Side-chain swaps in a minibinder against D-ribose pyranase

The target is D-ribose pyranase from Thermotoga petrophila: MKRVGILNSTISEMVANMGHTDMLAIVDMGFPIPDGAKKVDLVVDKGKPGLLEVVEVILKELEVEKIILAEEMNEKNPETRDLLINLVGKNNSNVKIEFVPHEEFKKISRTSKGFVRTGADRPYSNVILVSGVIF

The starting design is a 70-residue minibinder: SRLEYLLRRLRPYRHIRDDEALARRIDEVFREIIRNTRPGSREYYAYRYMYNQFKDPELRQRLYRRVRQQ

Co-folded model of the target and the binder:
């Protein structure tokens, strides 16, 4: 029935309810999602779905003005970092990139509107997407 | 685009100088557009996302400017 955009209805609902500067956390399979948090669990197997393919779909509908990444990603997973920054930058060339220690990343993520759990299994394959503006 | 469609639907109101009066028309147009979408469709969620941004006072002002500059 849906033809283009985010086909997952729960994720579509999450995005539709986000206002400016609201956050959506896209996390790897091991990330400690808080009890009671709004969560969409997409994992079907190790590495499936990957972080980048999930983010790419979400960017079809979510305007992103900033992303937040763990500082540890710079040393431990620079390949995913680079691909992710490139993906988001193609969507918004003015996107801001913020790095924080992973412990701070976890604290910030607790204020997100929701979590999307991916099958990503590379170190620190997590990103917080901060909603920008359409107008 | 969806923004272009919204702006076209709002073009008749481009001369409204009173912000609250314009906001009422914008609310009406958003509600009409969303009502005419199929619930659960891409358009349903996309226009809801756009309308939710209109709740932010700064973004209200930006949309007023876009409408008035048509």
């Amino acid at each position: 029935m849906k033809r283009v955009g985010i086909l997952n209805s729960t994720i579509s609902e999450m995005v539709a309810n986000m206002g400016h500067t609201d956050m959506l956390a896209i996390v790897d399979m091991g990330f400690p999602i808080p009890d009671g948090a709004k969560k969409v669990d997409l994992v079907v197997d190790k590495g499936k779905p990957g972080l980048l393919e999930v983010v790419e779909v979400i960017l079809k509908e979510l305007e992103v003005e900033k992303i937040i990444l763990a500082e540890e990603m710079n040393e431990k997973n620079p390949e995913t970092r680079d691909l992710l920054i490139n993906l988001v930058g193609k969507n918004n060339s003015n996107v801001k990139i913020e790095f924080v220690p992973h412990e701070e990343f976890k604290k910030i993520s607790r204020t997100s509107k929701g979590f999307v759990r991916t099958g990503a299994d590379r170190p620190y394959s997590n990103v917080i997407l901060v909603s920008g503006v359409i107008f | 685009s969806r923004l272009e469609y919204l702006l076209r639907r709002l073009r008749p109101y481009r001369h409204i100088r009173d912000d609250e009066a314009l906001a009422r028309r914008i609310d009406e147009v958003f509600r009409e557009i969303i009502r005419n979408t199929r619930p659960g469709s891409r358009e349903y969620y996309a226009y809801r996302y756009m309308y939710n941004q209109f709740k932010d006072p700064e973004l209200r002002q930006r949309l007023y400017r876009r409408v008035r500059q048509q």

The site brings together the target's N-terminal loop, a helix carrying Ser12 to Asn17, the stretch from Glu61 to Glu63, and a hydrophobic tail ending in Val133, Ile134 and Phe135. The binder lays its third helix across this surface, while its first and fourth helices also meet the tail. All structures and binding effects here are computer predictions, not measurements.

What happens when binder Arg42, in the third helix, is swapped to Asp?

Result: The swap is predicted to be tolerated, with no real change, and is not kept. Arg42 forms a salt bridge with target Glu61. Asp instead pairs with target Arg3 and hydrogen-bonds to the backbone of Val4 and Gly5, but its negative charge sits near Glu61, which may offset the gain.

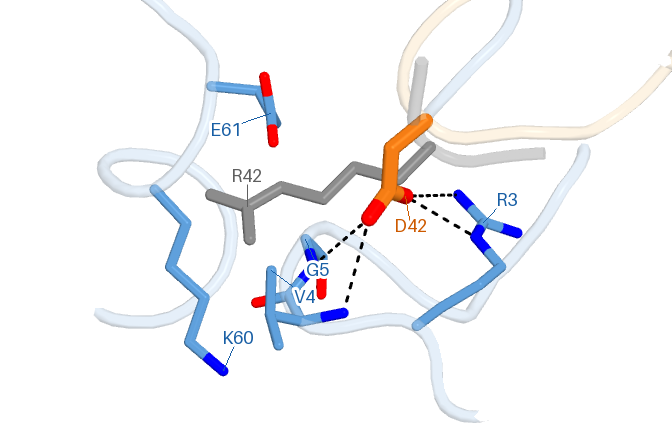
Binder Arg42 (gray) to Asp (orange), with target Arg3, Val4, Gly5 and Glu61 in blue. Here and below, any dashes link polar atoms that lie close in one sampled model; the text counts only contacts that most of the models share.

What if binder Arg42 to Asp comes with Arg2 to Tyr, in the first helix?

Result: The prediction stays about level, so the starting design stands. Both arginines give up their salt bridges to target Glu61, and Tyr2 finds no lasting partner. In apparent compensation, Asp42 pairs with target Lys2, whose backbone also bonds to that of binder Gly40.

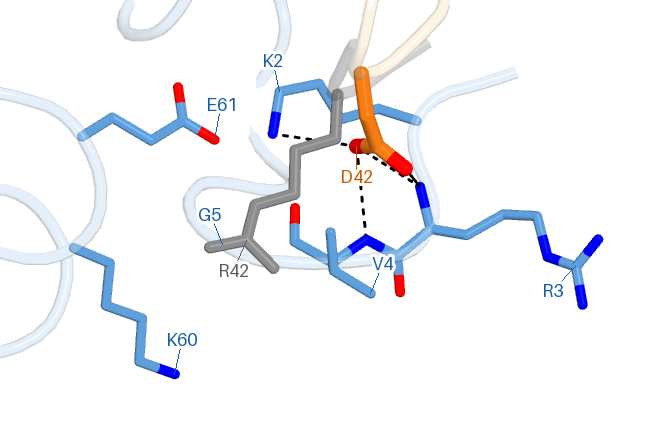
Arg42 to Asp, with target Lys2, Arg3, Val4 and Glu61.

How does the binder fare with Arg9 to Gln and Leu59 to Ala?

Result: The modelled interaction gets stronger, and this becomes the best design so far. Position 9, in the first helix, has no steady hold on the target either way. In the fourth helix, Leu59 rests against target Val133 and Phe135, while Ala reaches only Val133. Binder Asp56 gains a hydrogen bond to target His20, and binder Leu3 meets target Ile134. A smaller residue at 59 may let its neighbours settle closer, though neither swap can be credited alone.

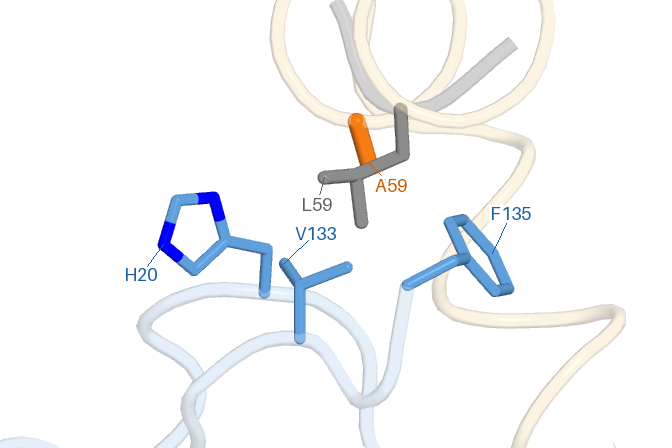
Leu59 to Ala, with target His20, Val133 and Phe135.

With Gln9 and Ala59 carried forward, what does binder Arg62 to Val do?

Result: It is predicted to be tolerated, but is not adopted. Arg62, in the fourth helix, lies against target Phe135, which the shorter Val only grazes. Binder Leu3 and Met50 also lose touch with target Ile134, suggesting some slack in the packing around the tail.

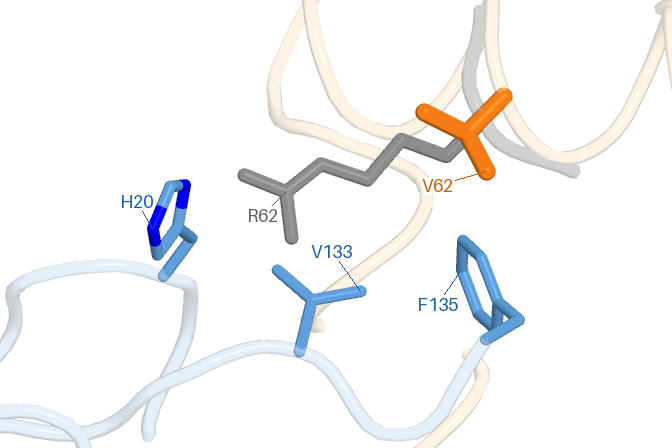
Arg62 to Val, with target His20, Val133 and Phe135.

What about binder Tyr49 to Val together with Asp56 to Asn?

Result: The design comes out far behind in the prediction and is dropped. Tyr49, in the third helix, nestles among target Val15, Met18, Leu62, Glu63 and Ile134, hydrogen-bonding to Ser131 and the Glu63 backbone. Asp56, in a binder loop, bonds to target His20. After the swaps, the binder cannot be placed reliably. Val lacks tyrosine's reach and hydroxyl, a plausible cause, although Asn56 may contribute.

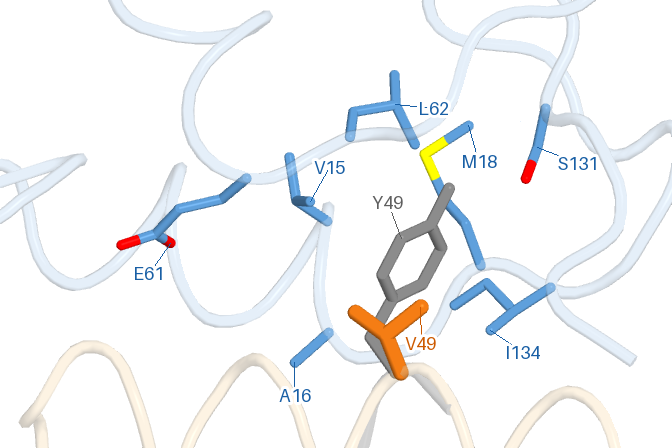
Tyr49 to Val, with target Val15, Met18, Leu62, Ser131 and Ile134.

What follows from binder Ala59 to Ile?

Result: The modelled interaction gets weaker, and Ala stays. Ile touches more of the target, adding His20 and Phe135 to Val133. Elsewhere, however, binder Arg48 loses its salt bridge to target Glu13, and binder Tyr49 loses contact with target Met18. Extra bulk here may nudge the rest of the interface out of position.

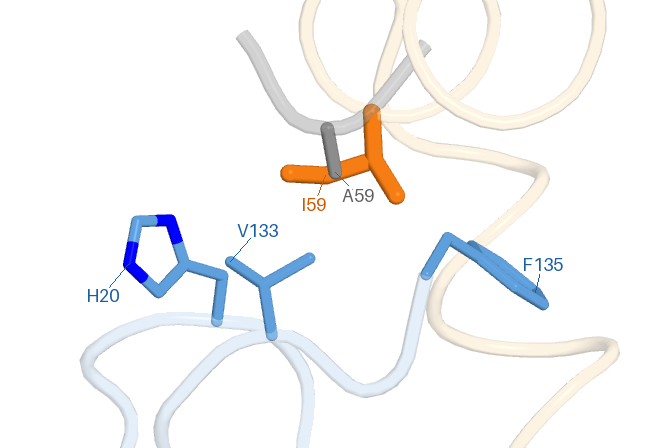
Ala59 to Ile, with target His20, Val133 and Phe135.

How does binder Tyr49 to Gln fare on its own?

Result: It is predicted to be severely damaging and is discarded. Where tyrosine sits snugly between target Val15, Leu62 and Ile134, the Gln design has no dependable docking arrangement. Gln can form hydrogen bonds, so polarity without the broad aromatic ring seems insufficient for this pocket.

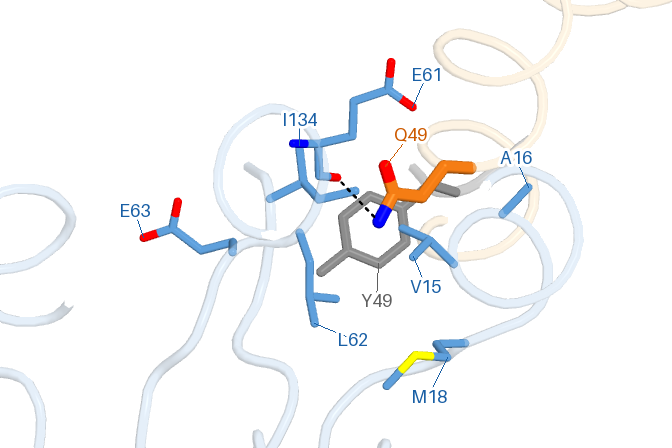
Tyr49 to Gln, with target Val15, Met18, Leu62, Glu63 and Ile134.

What is the effect of binder Arg42 to Tyr?

Result: The design falls behind in the prediction, so the swap is left out. Tyr keeps contact with target Gly5 and adds Leu7, but gives up Val4 and the Glu61 salt bridge. The bridge from binder Arg48 to target Glu13 also goes. A neutral ring seems a poor trade for a charge pair here.

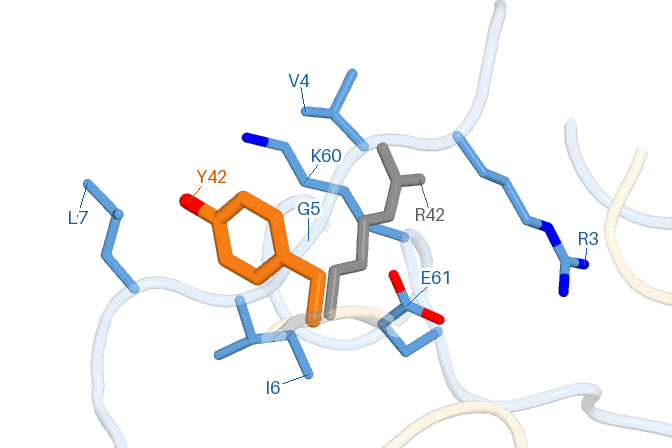
Arg42 to Tyr, with target Val4, Gly5, Leu7 and Glu61.

And binder Tyr45 to Leu, one turn along the third helix?

Result: The modelled interaction is essentially unchanged, and Tyr45 is retained. Leu covers the same target residues, Ser12, Glu13 and Ala16, suggesting that this patch of helix does not require an aromatic ring. Elsewhere, binder Glu43 gains a salt bridge to target Lys2 as binder Arg2 loses its bridge to target Glu61.

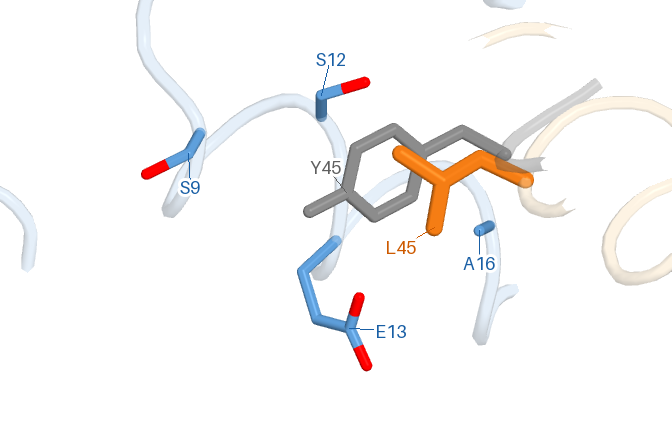
Tyr45 to Leu, with target Ser9, Ser12, Glu13 and Ala16.

What do binder Leu3 to Phe and Arg66 to Lys do together?

Result: The pair is predicted to be damaging and is set aside. Both positions keep their target partners: Ile134 and Phe135 for position 3 in the first helix, and Phe135 for position 66 in the fourth. Binder Gln53, however, loses its hydrogen bond to the backbone of target Gly132. The larger Phe may crowd the tail, but its effect cannot be separated from that of Lys66.

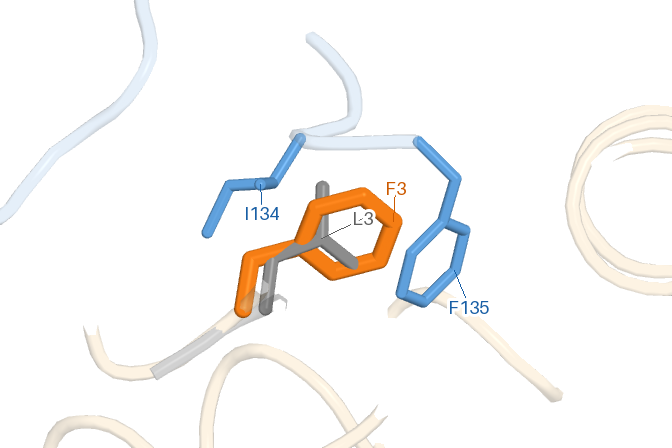
Leu3 to Phe, with target Ile134 and Phe135.

What happens with binder Tyr49 to Arg?

Result: The modelled interaction gets much weaker, and Tyr stays. The binder no longer has a well-defined position on the target. Arg is long and can donate hydrogen bonds, but its charge probably sits badly among target Val15, Met18, Leu62 and Ile134, the nonpolar neighbours of the tyrosine ring.

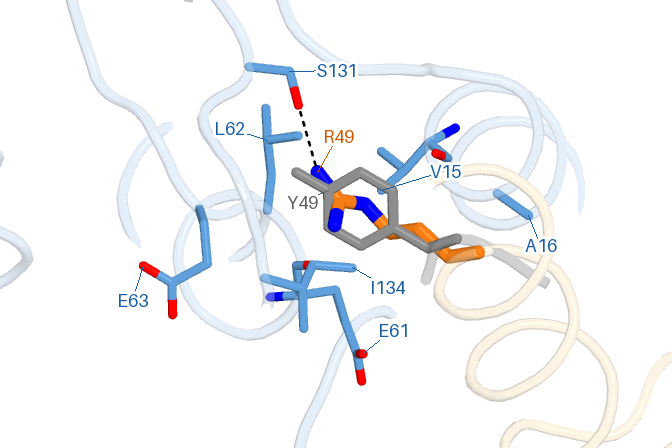
Tyr49 to Arg, with target Val15, Leu62, Glu63, Ser131 and Ile134.

How does binder Arg62 to Gln compare?

Result: It comes out about even in the prediction and is not taken forward. Gln leans on target Phe135 as Arg does. Since Val is also tolerated, position 62 appears not to need a positive charge.

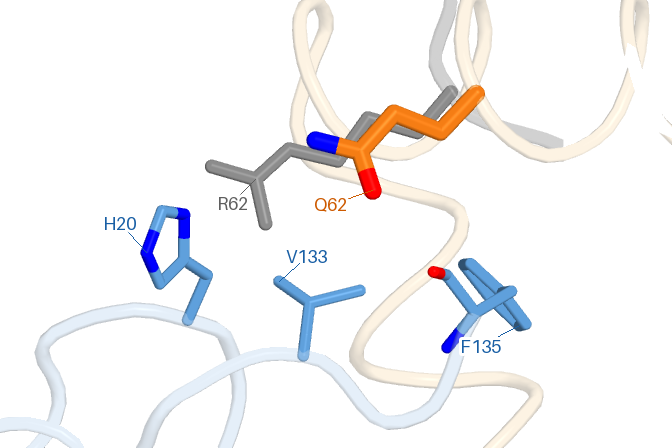
Arg62 to Gln, with target His20, Val133 and Phe135.

What if binder Tyr49 to Ile is paired with Gln53 to Leu?

Result: The combination is predicted to be highly damaging, and neither swap is kept. Gln53, in the third helix, hydrogen-bonds to the target backbone at Gly132 and Ile134, while Tyr49 bonds to target Ser131 and Glu63. Neither hydrocarbon replacement can make those bonds. No trustworthy complex emerges, so the share due to each swap is unclear.

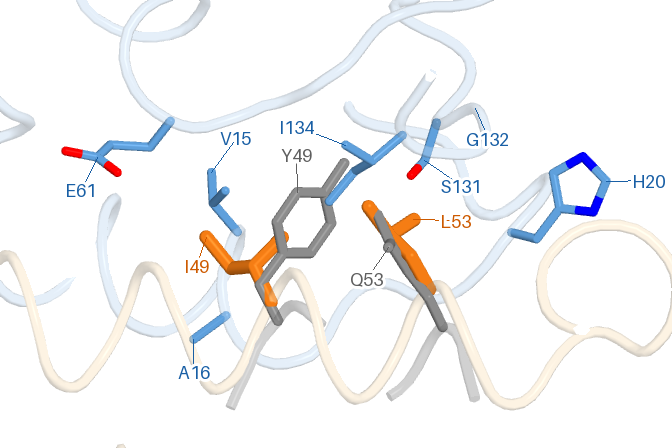
Tyr49 to Ile and Gln53 to Leu, with target Val15, Ser131, Gly132 and Ile134.

Where do binder Tyr49 to His and Asn52 to Leu lead?

Result: The design lands far behind in the prediction and is dropped, with no reliable placement on the target. His is aromatic but shorter than Tyr, and may not span the pocket to target Ser131. Leu lacks the amide with which Asn52 can bond to the backbone of target Ala16. Either loss could contribute.

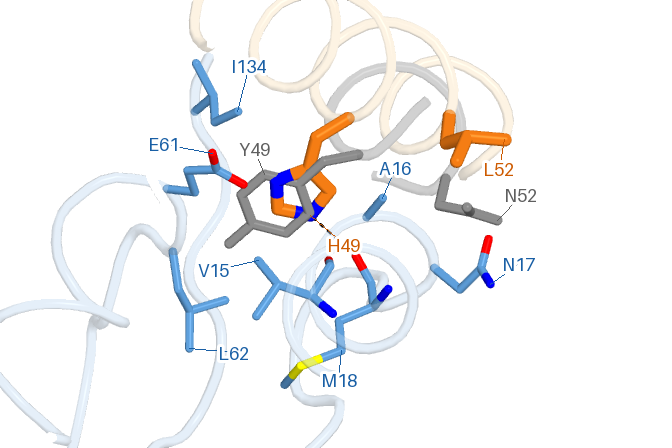
Tyr49 to His and Asn52 to Leu, with target Val15, Ala16, Asn17 and Met18.

What does binder Arg42 to Asp do now that Gln9 and Ala59 are present?

Result: It is predicted to be advantageous and joins the best design so far. As before, Asp trades the salt bridge with target Glu61 for one with Arg3 and bonds to the backbone of Val4 and Gly5, still close to Glu61's like charge. This time the backbone of binder Gly40 also bonds to target Arg3. That may tip the balance, though such similar contacts do not fully explain the different outcome.

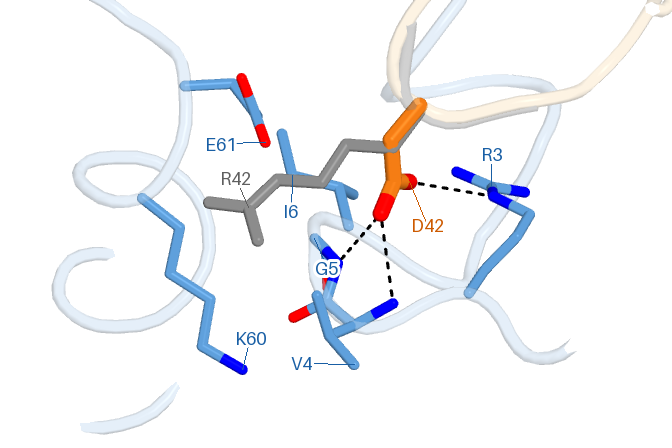
Arg42 to Asp, with target Arg3, Val4, Gly5 and Glu61.

With Asp42 in place, what about binder Arg2 to Asp?

Result: The design comes out ahead in the prediction, and the swap is kept. Arg2's salt bridge to target Glu61 disappears, and Asp2 makes no lasting contact. Meanwhile, binder Asp42 gains a salt bridge to target Lys2, and binder Gly40 pairs with the Lys2 backbone. Lowering the positive charge of this arginine-rich binder may suit the target's basic N-terminus. Similar contacts bring no gain in the earlier Tyr2 design, however, so the cause is uncertain.

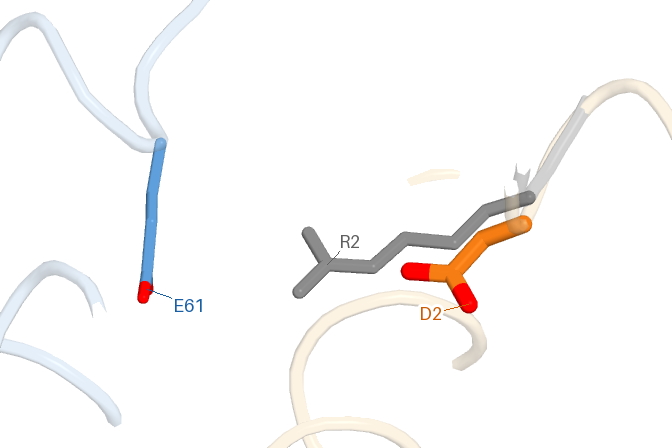
Arg2 to Asp, with target Glu61.

What comes of binder Tyr45 to Thr?

Result: The modelled interaction weakens, and Tyr remains. Tyr45 now covers target Lys2, Ser12, Glu13 and Ala16, whereas Thr only brushes this area. Given that Leu is tolerated, the position seems to need a side chain large enough to reach the target helix.

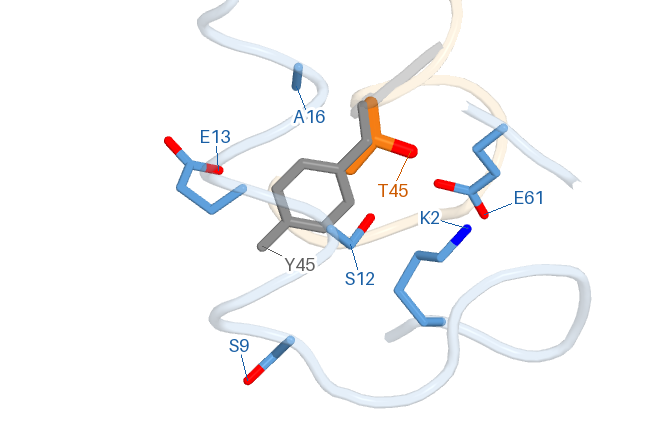
Tyr45 to Thr, with target Lys2, Ser12, Glu13 and Ala16.

The best design overall carries Arg2 to Asp, Arg9 to Gln, Arg42 to Asp and Leu59 to Ala. It comes out far ahead of the start in the prediction, with a confidently modelled interface.

Its sequence is: SDLEYLLRQLRPYRHIRDDEALARRIDEVFREIIRNTRPGSDEYYAYRYMYNQFKDPEARQRLYRRVRQQ

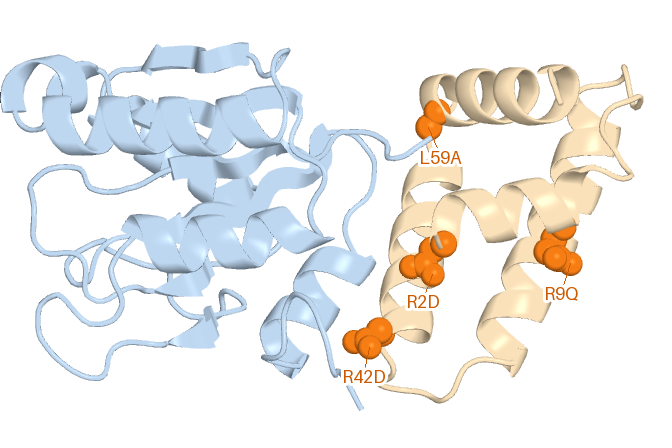
The final complex, with the target in pale blue, the binder in pale orange and side chains that differ from the start as orange spheres.

What this target wants, as far as the predictions show, is above all a tyrosine at binder position 49, filling a nonpolar pocket and bonding to target Ser131 and the Glu63 backbone. Every design that replaces it falls far behind. Around it, the favored design keeps binder Arg48 paired with target Glu13, binder Asp56 bonded to target His20, and the binder amides Asn52 and Gln53 bonded to the target backbone, although none of these is tested alone.

At the target's N-terminal loop, the predictions favor Asp at binder position 42 once Gln9 and Ala59 are present, and then Asp at position 2. Against the target helix, they favor a sizeable residue such as Tyr or Leu at binder position 45. The target's tail is cradled by binder Leu3, Met50, Leu63 and Arg66, with a small Ala at 59 and some freedom at 62. They argue against Tyr at 42, Thr at 45, Ile at 59, and Phe3 combined with Lys66 in the binder: a side chain that touches more of this target can still leave the whole modelled interaction weaker.